The target is a cupin from Actinomycetes.

Target sequence: MGHVFRKGEIGRSPGGTLTFEGGRYGADVSFFLLDAEAGHGPKPHTHPYGEVFGLRSGAARFTVGDATVEAGPGDIVVAEPGEPHGFVSLGPDRLDMACIHAHGHMVTEWLPEQT

Starting binder sequence: GPLVRYSPAERAAAIERAADDLLPELAPDYESEFSVERIDFPPAPMVKVQLFRGGRLKAELTFSLPYIPGVGISEDDIRARVREGLERLARKAA

The predicted pose of the binder on its target:
């Protein structure tokens, strides 16, 4: 069966990011519609599946595997299954990007913090 | 089971209940320790679990569960997510 989620039916985090897991509705993808102010972003983590980042506005510095790269509007970043990654919004504009998980629900493992 | 809009505290408690129940099943040969904390970005519960045998750390895993405020989650779904993380942990210990 098809599903339509109207504006406001799926809540957003206090920062404005929308989270959606498609598996319950027969879709094999999950995503964030990310909205992040400068200096915000996740610490290094992994997923057992690939993740694709499509930047719409703003800019971010990514760490993906051993690489560090800055990305801006129109750029696509990919983290492979098991590949450590994280990013930070660079500003001055808010980071607006889709973070697409190749799985019906989100599975996230966080790397240990350095002491 | 029914979809519930858990408070942060209620969600942490549901995660703790699932871990308490599942760890003896999935890691019966280990002593275990776990904690549930909150990460700030994205805001979500973070579960850290450590398995010990003979006083030695054998495996550990830190994982999170997504927070979707407009959509509730069933306790069965929370349990399934915790099971998934603990199964990964048990494989690391093997």
């Amino acid at each position: 069966m098809g599903h339509v989620f109207r504006k406001g039916e799926i809540g957003r985090s206090p920062g404005g990011t929308l989270t959606f897991e498609g598996g319950r509705y027969g879709a094999d993808v999950s995503f964030f519609l990310l909205d992040a102010e400068a200096g915000h972003g996740p610490k290094p983590h992994t997923h057992p599946y690939g993740e694709v980042f499509g930047l719409r506005s703003g800019a971010a510095r990514f760490t993906v595997g051993d690489a560090t790269v800055e990305a801006g509007p129109g750029d696509i970043v990919v983290a492979e299954p098991g590949e450590p990654h994280g990013f930070v919004s660079l500003g001055p504009d808010r980071l607006d990007m889709a973070c697409i998980h190749a799985h019906g629900h989100m599975v996230t493992e966080w790397l240990p913090e350095q002491t | 089971g029914p979809l519930v809009r858990y408070s942060p505290a209620e969600r942490a408690a549901a995660i703790e209940r699932a871990a308490d129940d599942l760890l003896p099943e999935l890691a019966p040969d280990y002593e275990s320790e776990f904690s549930v904390e909150r990460i700030d970005f994205p805001p979500a519960p973070m579960v850290k679990v450590q398995l010990f045998r003979g006083g030695r750390l054998k495996a550990e895993l830190t994982f999170s569960l997504p927070y979707i405020p407009g959509v509730g989650i069933s306790e069965d779904d929370i349990r399934a997510r915790v099971r998934e993380g603990l199964e990964r942990l048990a494989r690391k210990a093997a």

All structures and binding outcomes described here are computed predictions, and none has been measured.

## Round 1: R81V and K92M

R81V and K92M, both in the binder's second helix, are predicted to be strongly deleterious. In the starting design, Arg81 forms a salt bridge with target Glu21 and rests against target His105, while Lys92 only grazes target Glu109. Valine has neither arginine's charge nor its reach, which may explain the loss, but the variant cannot be placed reliably on the target. The starting design remains the template, the best design so far, on which each new variant is built.

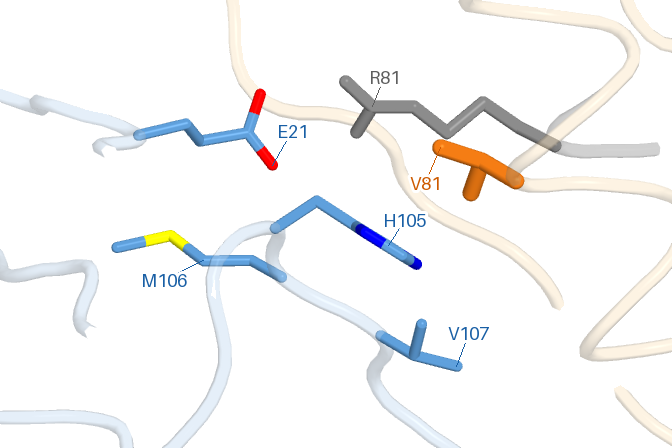
R81V, with the old side chain in gray, the new one in orange, and target Glu21, His105, Met106 and Val107 in blue. These views use one predicted model apiece and draw its polar contacts as dashes; the discussion ignores those that don't recur across predictions.

## Round 2: F41L and P43S

With the loop replacements F41L and P43S, the binder is predicted to bind far more weakly. Its Phe41 lies against target Leu34, Ala36, His40, Gly41 and Pro42, whereas leucine finds no lasting contact. Binder Ser43 only brushes target Ser13, where proline was packed. The patch around position 41 probably suits a broad, flat ring, though the two effects cannot be separated.

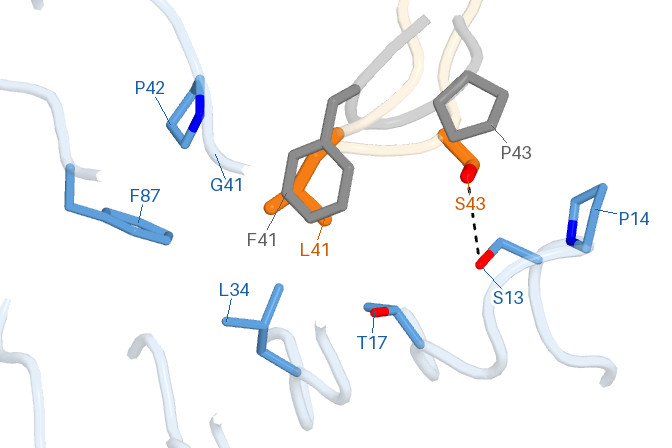
F41L and P43S near target Ser13, Pro14, Leu34, Gly41 and Pro42.

## Round 3: L3I, F63M and D77N

Combining L3I, F63M and D77N is expected to hurt badly. In the template, Leu3 leans on target Arg24 and Asp77 pairs with its charge, while Phe63, in the third strand, skims target Thr108, Glu109 and Trp110. The variant's modelled position is too uncertain to show new contacts or to single out a cause.

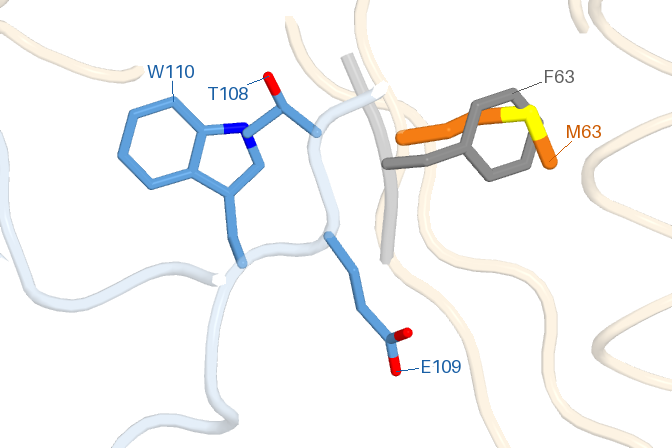
F63M beside target Thr108, Glu109 and Trp110.

## Round 4: P66S, G72Y and D77Y

P66S, G72Y and D77Y are predicted to destabilize the complex severely. Beforehand, binder Pro66 sits against target Met106, and binder Gly72 and Asp77 both lie near target Arg24. No dependable binding arrangement emerges afterward. Replacing a proline and a glycine could alter the backbone's shape, and two tyrosines could crowd the site, but both ideas are conjecture.

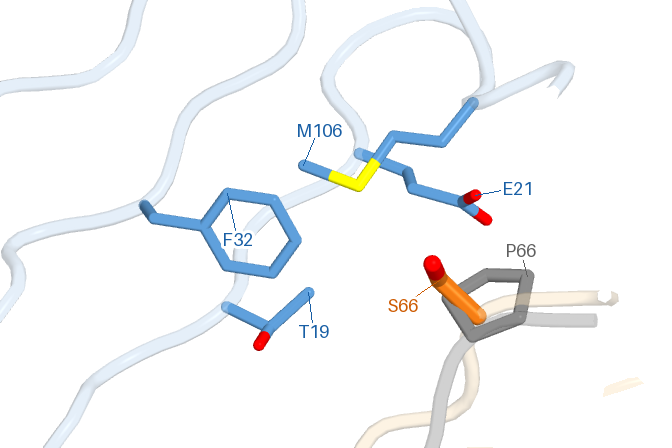
P66S with target Thr19, Glu21, Phe32 and Met106.

## Round 5: I39M, P45L and D77E

The set I39M, P45L and D77E is predicted to be beneficial. Binder Met39 packs against target Trp110, as isoleucine did, and position 45 has no persistent target contact in either form. Binder Glu77 gives up the salt bridge to target Arg24, so that pairing appears dispensable.

Elsewhere, binder Pro42 now reaches target Trp110, and the backbone of binder Gly72 hydrogen-bonds to target Arg24. The flexible methionine may let its loop settle around the tryptophan ring, although no replacement is tested alone. All three enter the template.

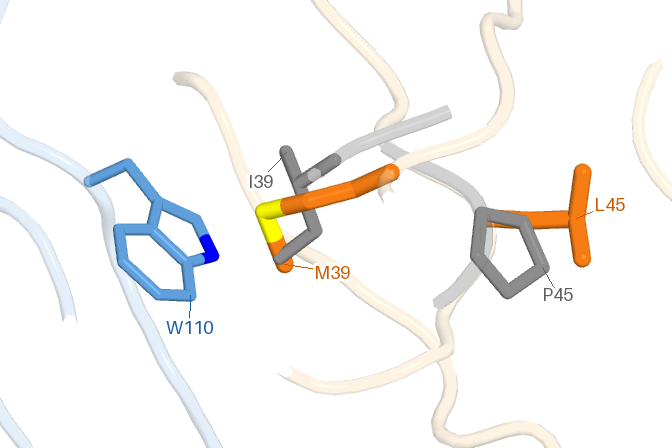
I39M and P45L, shown with target Trp110.

## Round 6: F63L and I73T

The variant carrying F63L and I73T is predicted to bind much more weakly than the new template. Both binder positions are marginal to the interface before and after, with 63 near target Thr108 and Trp110 and 73 near target Arg24. The contacts do not explain the result, and the smaller side chains may instead weaken the binder's own packing.

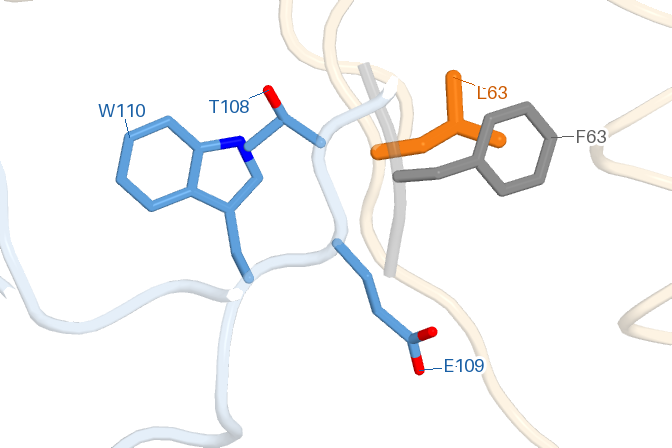
F63L next to target Thr108, Glu109 and Trp110.

## Round 7: R81Q, E84P and K92A

Together, R81Q, E84P and K92A are predicted to be highly deleterious. The template's Arg81 and Lys92 form salt bridges with target Glu21 and Glu109, respectively, and its Glu84 hydrogen-bonds to target His105. The replacements remove all three charges and put a proline, which cannot donate a backbone hydrogen bond, into a helix. Either change could matter, but the modelled complex is too unreliable to tell.

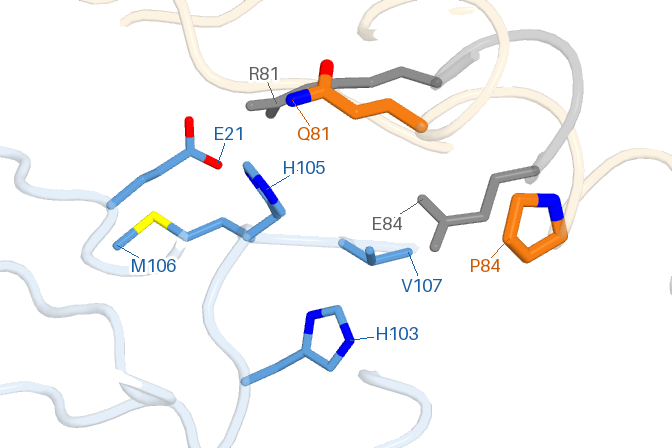
R81Q and E84P with target Glu21, His103, His105, Met106 and Val107.

## Round 8: F41Y and R81A

F41Y with R81A is expected to hurt greatly. Binder Tyr41 hydrogen-bonds to target His40 and still meets Ala36, but no longer covers the target's Leu34, Gly41 and Pro42. Binder Ala81 loses arginine's contacts with target Glu21 and His105. The new hydrogen bond seemingly cannot repay the lost packing and charge pairing.

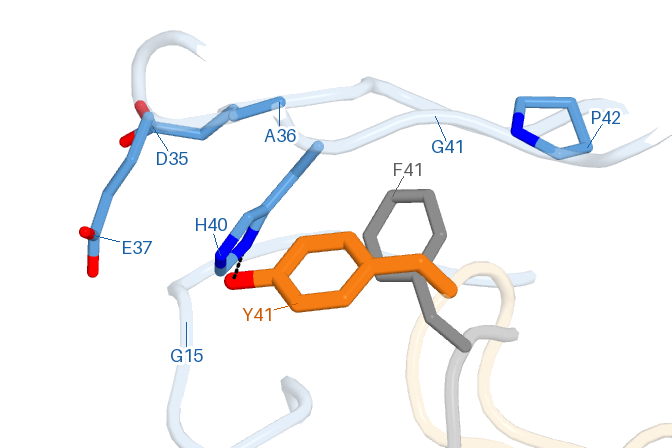
F41Y among target Ala36, His40, Gly41 and Pro42.

## Round 9: R11M and G70N

After R11M and G70N, the binder is predicted to bind more tightly. Position 11, in its first helix, makes no sustained target contact as either residue. In a binder loop, Gly70 lightly touches target Ile10, and Asn70 instead grazes target Gly8, Glu9 and Gly11. A polar amide is a plausible neighbor for this glycine-rich stretch, but such faint contacts do not account for the gain. Both replacements are carried forward.

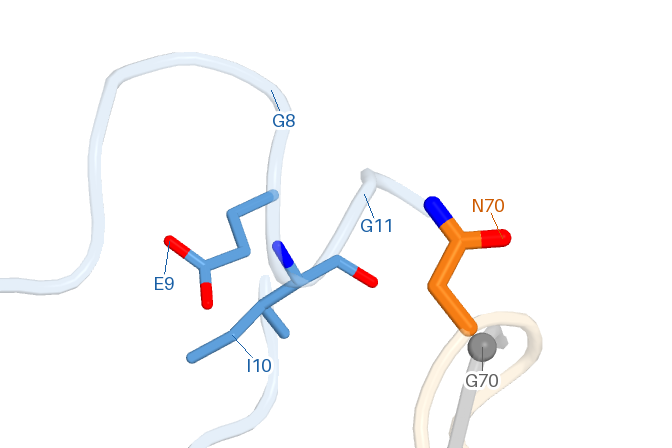
G70N alongside target Gly8, Glu9, Ile10 and Gly11.

## Round 10: S64L and P66M

S64L and P66M, in the binder's third strand, are predicted to destabilize the complex greatly. Binder Leu64 keeps the backbone hydrogen bond to target Thr108 but loses serine's hydrogen bond to target Trp110. Binder Met66 reaches beyond target Met106 to Thr19, Glu21 and Phe32.

Meanwhile, the salt bridge between binder Arg81 and target Glu21 disappears, perhaps because methionine intrudes on it. Added nonpolar contact need not help when it displaces polar interactions.

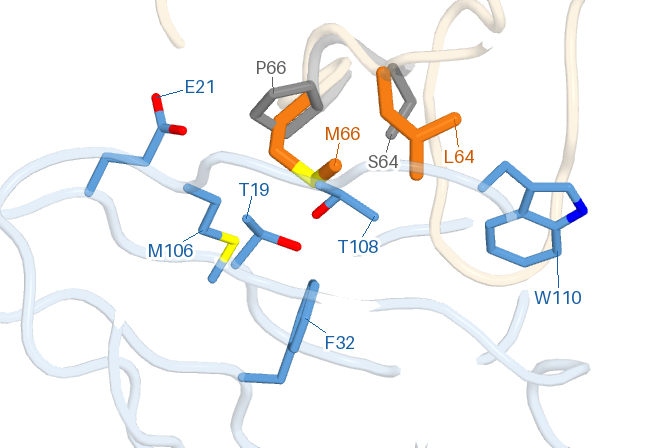
P66M and S64L with target Thr19, Glu21, Phe32, Met106, Thr108 and Trp110.

## Round 11: T62I, F63I and I68L

The replacements T62I, F63I and I68L are predicted to be deleterious. Binder Ile62 preserves the backbone hydrogen bond to target Trp110 and adds contact with Pro112. Binder Ile63 stays peripheral, and Leu68 meets target Thr19 and Glu21 as isoleucine did. These local contacts offer little explanation, though the loss of binder Glu84's hydrogen bond to target His105 may contribute.

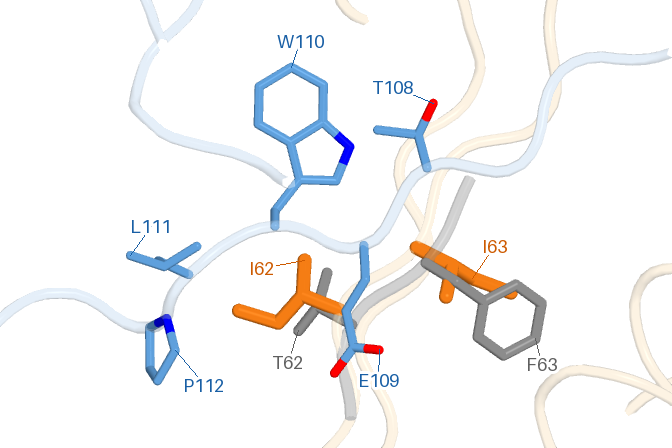
T62I and F63I along the target segment from Thr108 to Pro112.

## Round 12: P42L and P43Q

Exchanging adjacent loop prolines through P42L and P43Q is predicted to stabilize the complex. Binder Pro42 touches target Phe32 and Trp110, whereas leucine keeps Phe32 and trades Trp110 for Thr17. Binder Gln43 retains the contact with target Ser13 and extends to Pro14.

Leucine is a good nonpolar partner for an aromatic ring, and longer side chains on a freer backbone may fit this surface more closely. The credit belongs to the pair, and both join the template.

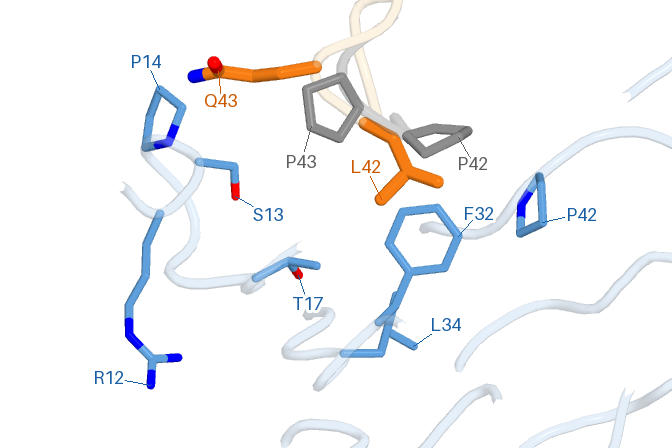
P42L and P43Q near target Ser13, Pro14, Thr17 and Phe32.

## Round 13: L61H and P69N

With L61H and P69N, the design is predicted to bind far more weakly. Binder His61 lies against target Glu109, as leucine does. The clearer change is at binder Pro69, which packs against target Gly11 and shares a backbone hydrogen bond with it. Asparagine does neither, and neighboring Ile68 comes away from target Thr19 and Glu21. This proline may hold its loop in a shape that matches the target.

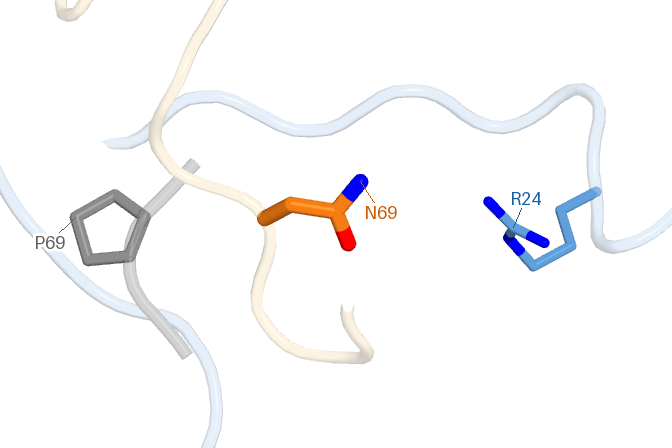
P69N with target Arg24, the old binder being overlaid on the new pose.

## Round 14: L61F, G72D and R81D

L61F, G72D and R81D are expected to hurt severely. Binder Phe61 keeps only a glancing contact with target Glu109, and Asp72 loses glycine's backbone hydrogen bond to target Arg24. Binder Asp81 hydrogen-bonds to target His105 but cannot form the salt bridge to Glu21. A negative charge near that glutamate is probably part of the cost.

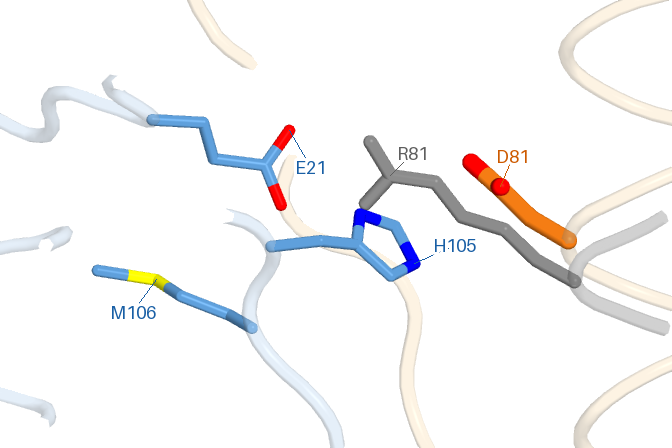
R81D with target Glu21, His105 and Met106.

## Round 15: F41W and F63N

The pair F41W and F63N is predicted to be strongly deleterious. Binder Trp41 keeps target Gly41 and Pro42 but loses Leu34, Ala36 and His40, suggesting that the larger ring cannot seat as phenylalanine does. Binder Asn63 remains at the fringe of the interface, though its polarity could disturb the binder's fold.

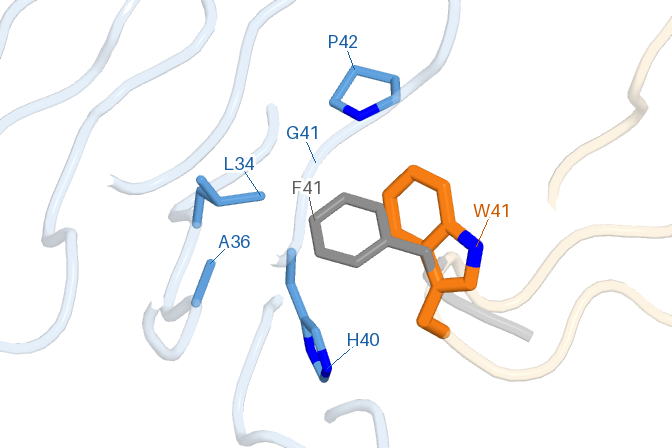
F41W beside target Leu34, Ala36, His40, Gly41 and Pro42.

## Round 16: M46Y and L61I

M46Y and L61I are predicted to be neutral. Tyr46, in the binder's second strand, takes over methionine's contact with target Trp110, and binder Ile61 still rests on target Glu109. Both appear to be adequate substitutes, even though binder Pro66 slips off target Met106. With no clear gain, the template keeps Met46 and Leu61.

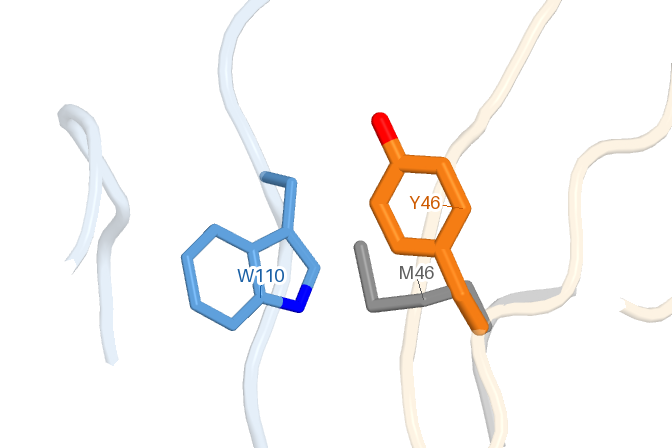
M46Y next to target Trp110.

## Round 17: L61P and R81T

Introducing L61P and R81T is predicted to destabilize the complex sharply. Binder Pro61 loses contact with target Glu109, and proline generally fits poorly within a strand. Binder Thr81 merely brushes target His105 and Met106, with no bridge to Glu21. The binder's Leu3 and Gly72 also release target Arg24, which suggests a wider shift.

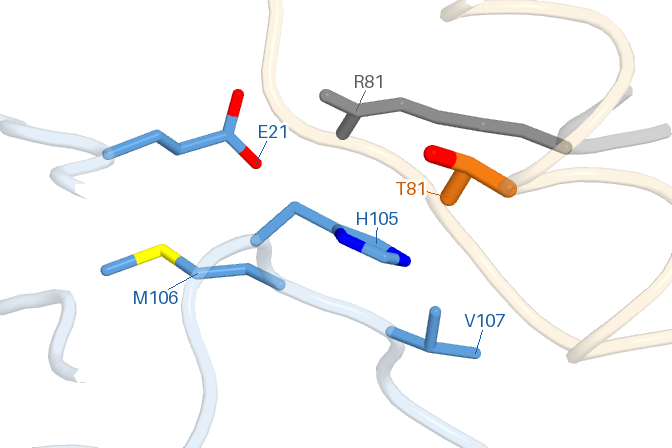
R81T with target Glu21, His105, Met106 and Val107.

## Round 18: M39R and I68D

The design with M39R and I68D is predicted to bind much more weakly. Binder Arg39 loses methionine's packing against target Trp110. Binder Asp68 leaves target Thr19 and Glu21, possibly repelled by the glutamate, and hydrogen-bonds to the backbone of target Gly11 instead. Binder Phe41 and Leu42 also lose target Leu34 and Phe32, respectively. Charged groups seem ill suited to at least one of these packing sites.

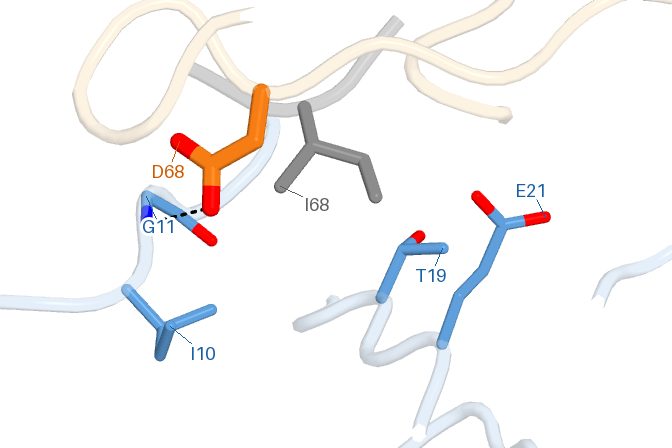
I68D near target Ile10, Gly11, Thr19 and Glu21.

## The final design

The best design is the template from round 12, which is predicted to bind far more tightly than the starting binder. It carries R11M, I39M, P42L, P43Q, P45L, G70N and D77E.

Final binder sequence: GPLVRYSPAEMAAAIERAADDLLPELAPDYESEFSVERMDFLQALMVKVQLFRGGRLKAELTFSLPYIPNVGISEDEIRARVREGLERLARKAA

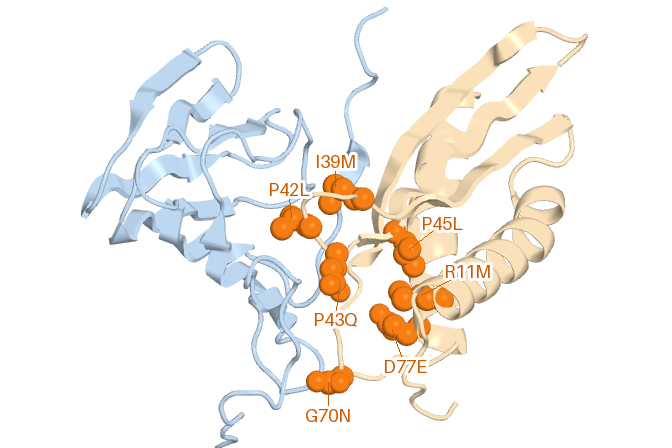
The whole final complex, with the target in pale blue, the binder in pale orange and side chains that differ from the start as orange spheres.

## What this target wants from a binder

The predictions favor a binder strand that pairs, through the backbones of Thr62 and Ser64, with target Trp110 and Thr108. Around that tryptophan they favor serine's hydrogen bond from binder position 64 and uncharged packing groups, with methionine at 39 and methionine or tyrosine at 46. Leucine or isoleucine suits binder position 61.

In the binder's loops, the preferred arrangement puts Phe41 on the patch that includes target Leu34 and His40, followed by Leu42 and Gln43 in place of prolines. It also keeps nonpolar Ile68 against target Thr19 and Glu21, Pro69 against target Gly11, and Gly72 bonded to target Arg24. Along the binder's second helix, positive charges meet target glutamates: Arg81 pairs with Glu21, and Arg88 and Lys92 with Glu109.

Because replacements always come in groups, the cautions are inferences. Every variant that replaces binder Phe41, Arg81 or Phe63 is predicted to bind more weakly, even though Phe63 hardly meets the target. The predictions also disfavor combinations that put charges at binder positions 39 and 68, extra bulk at 64 and 66, or new prolines within the interface strand or helix.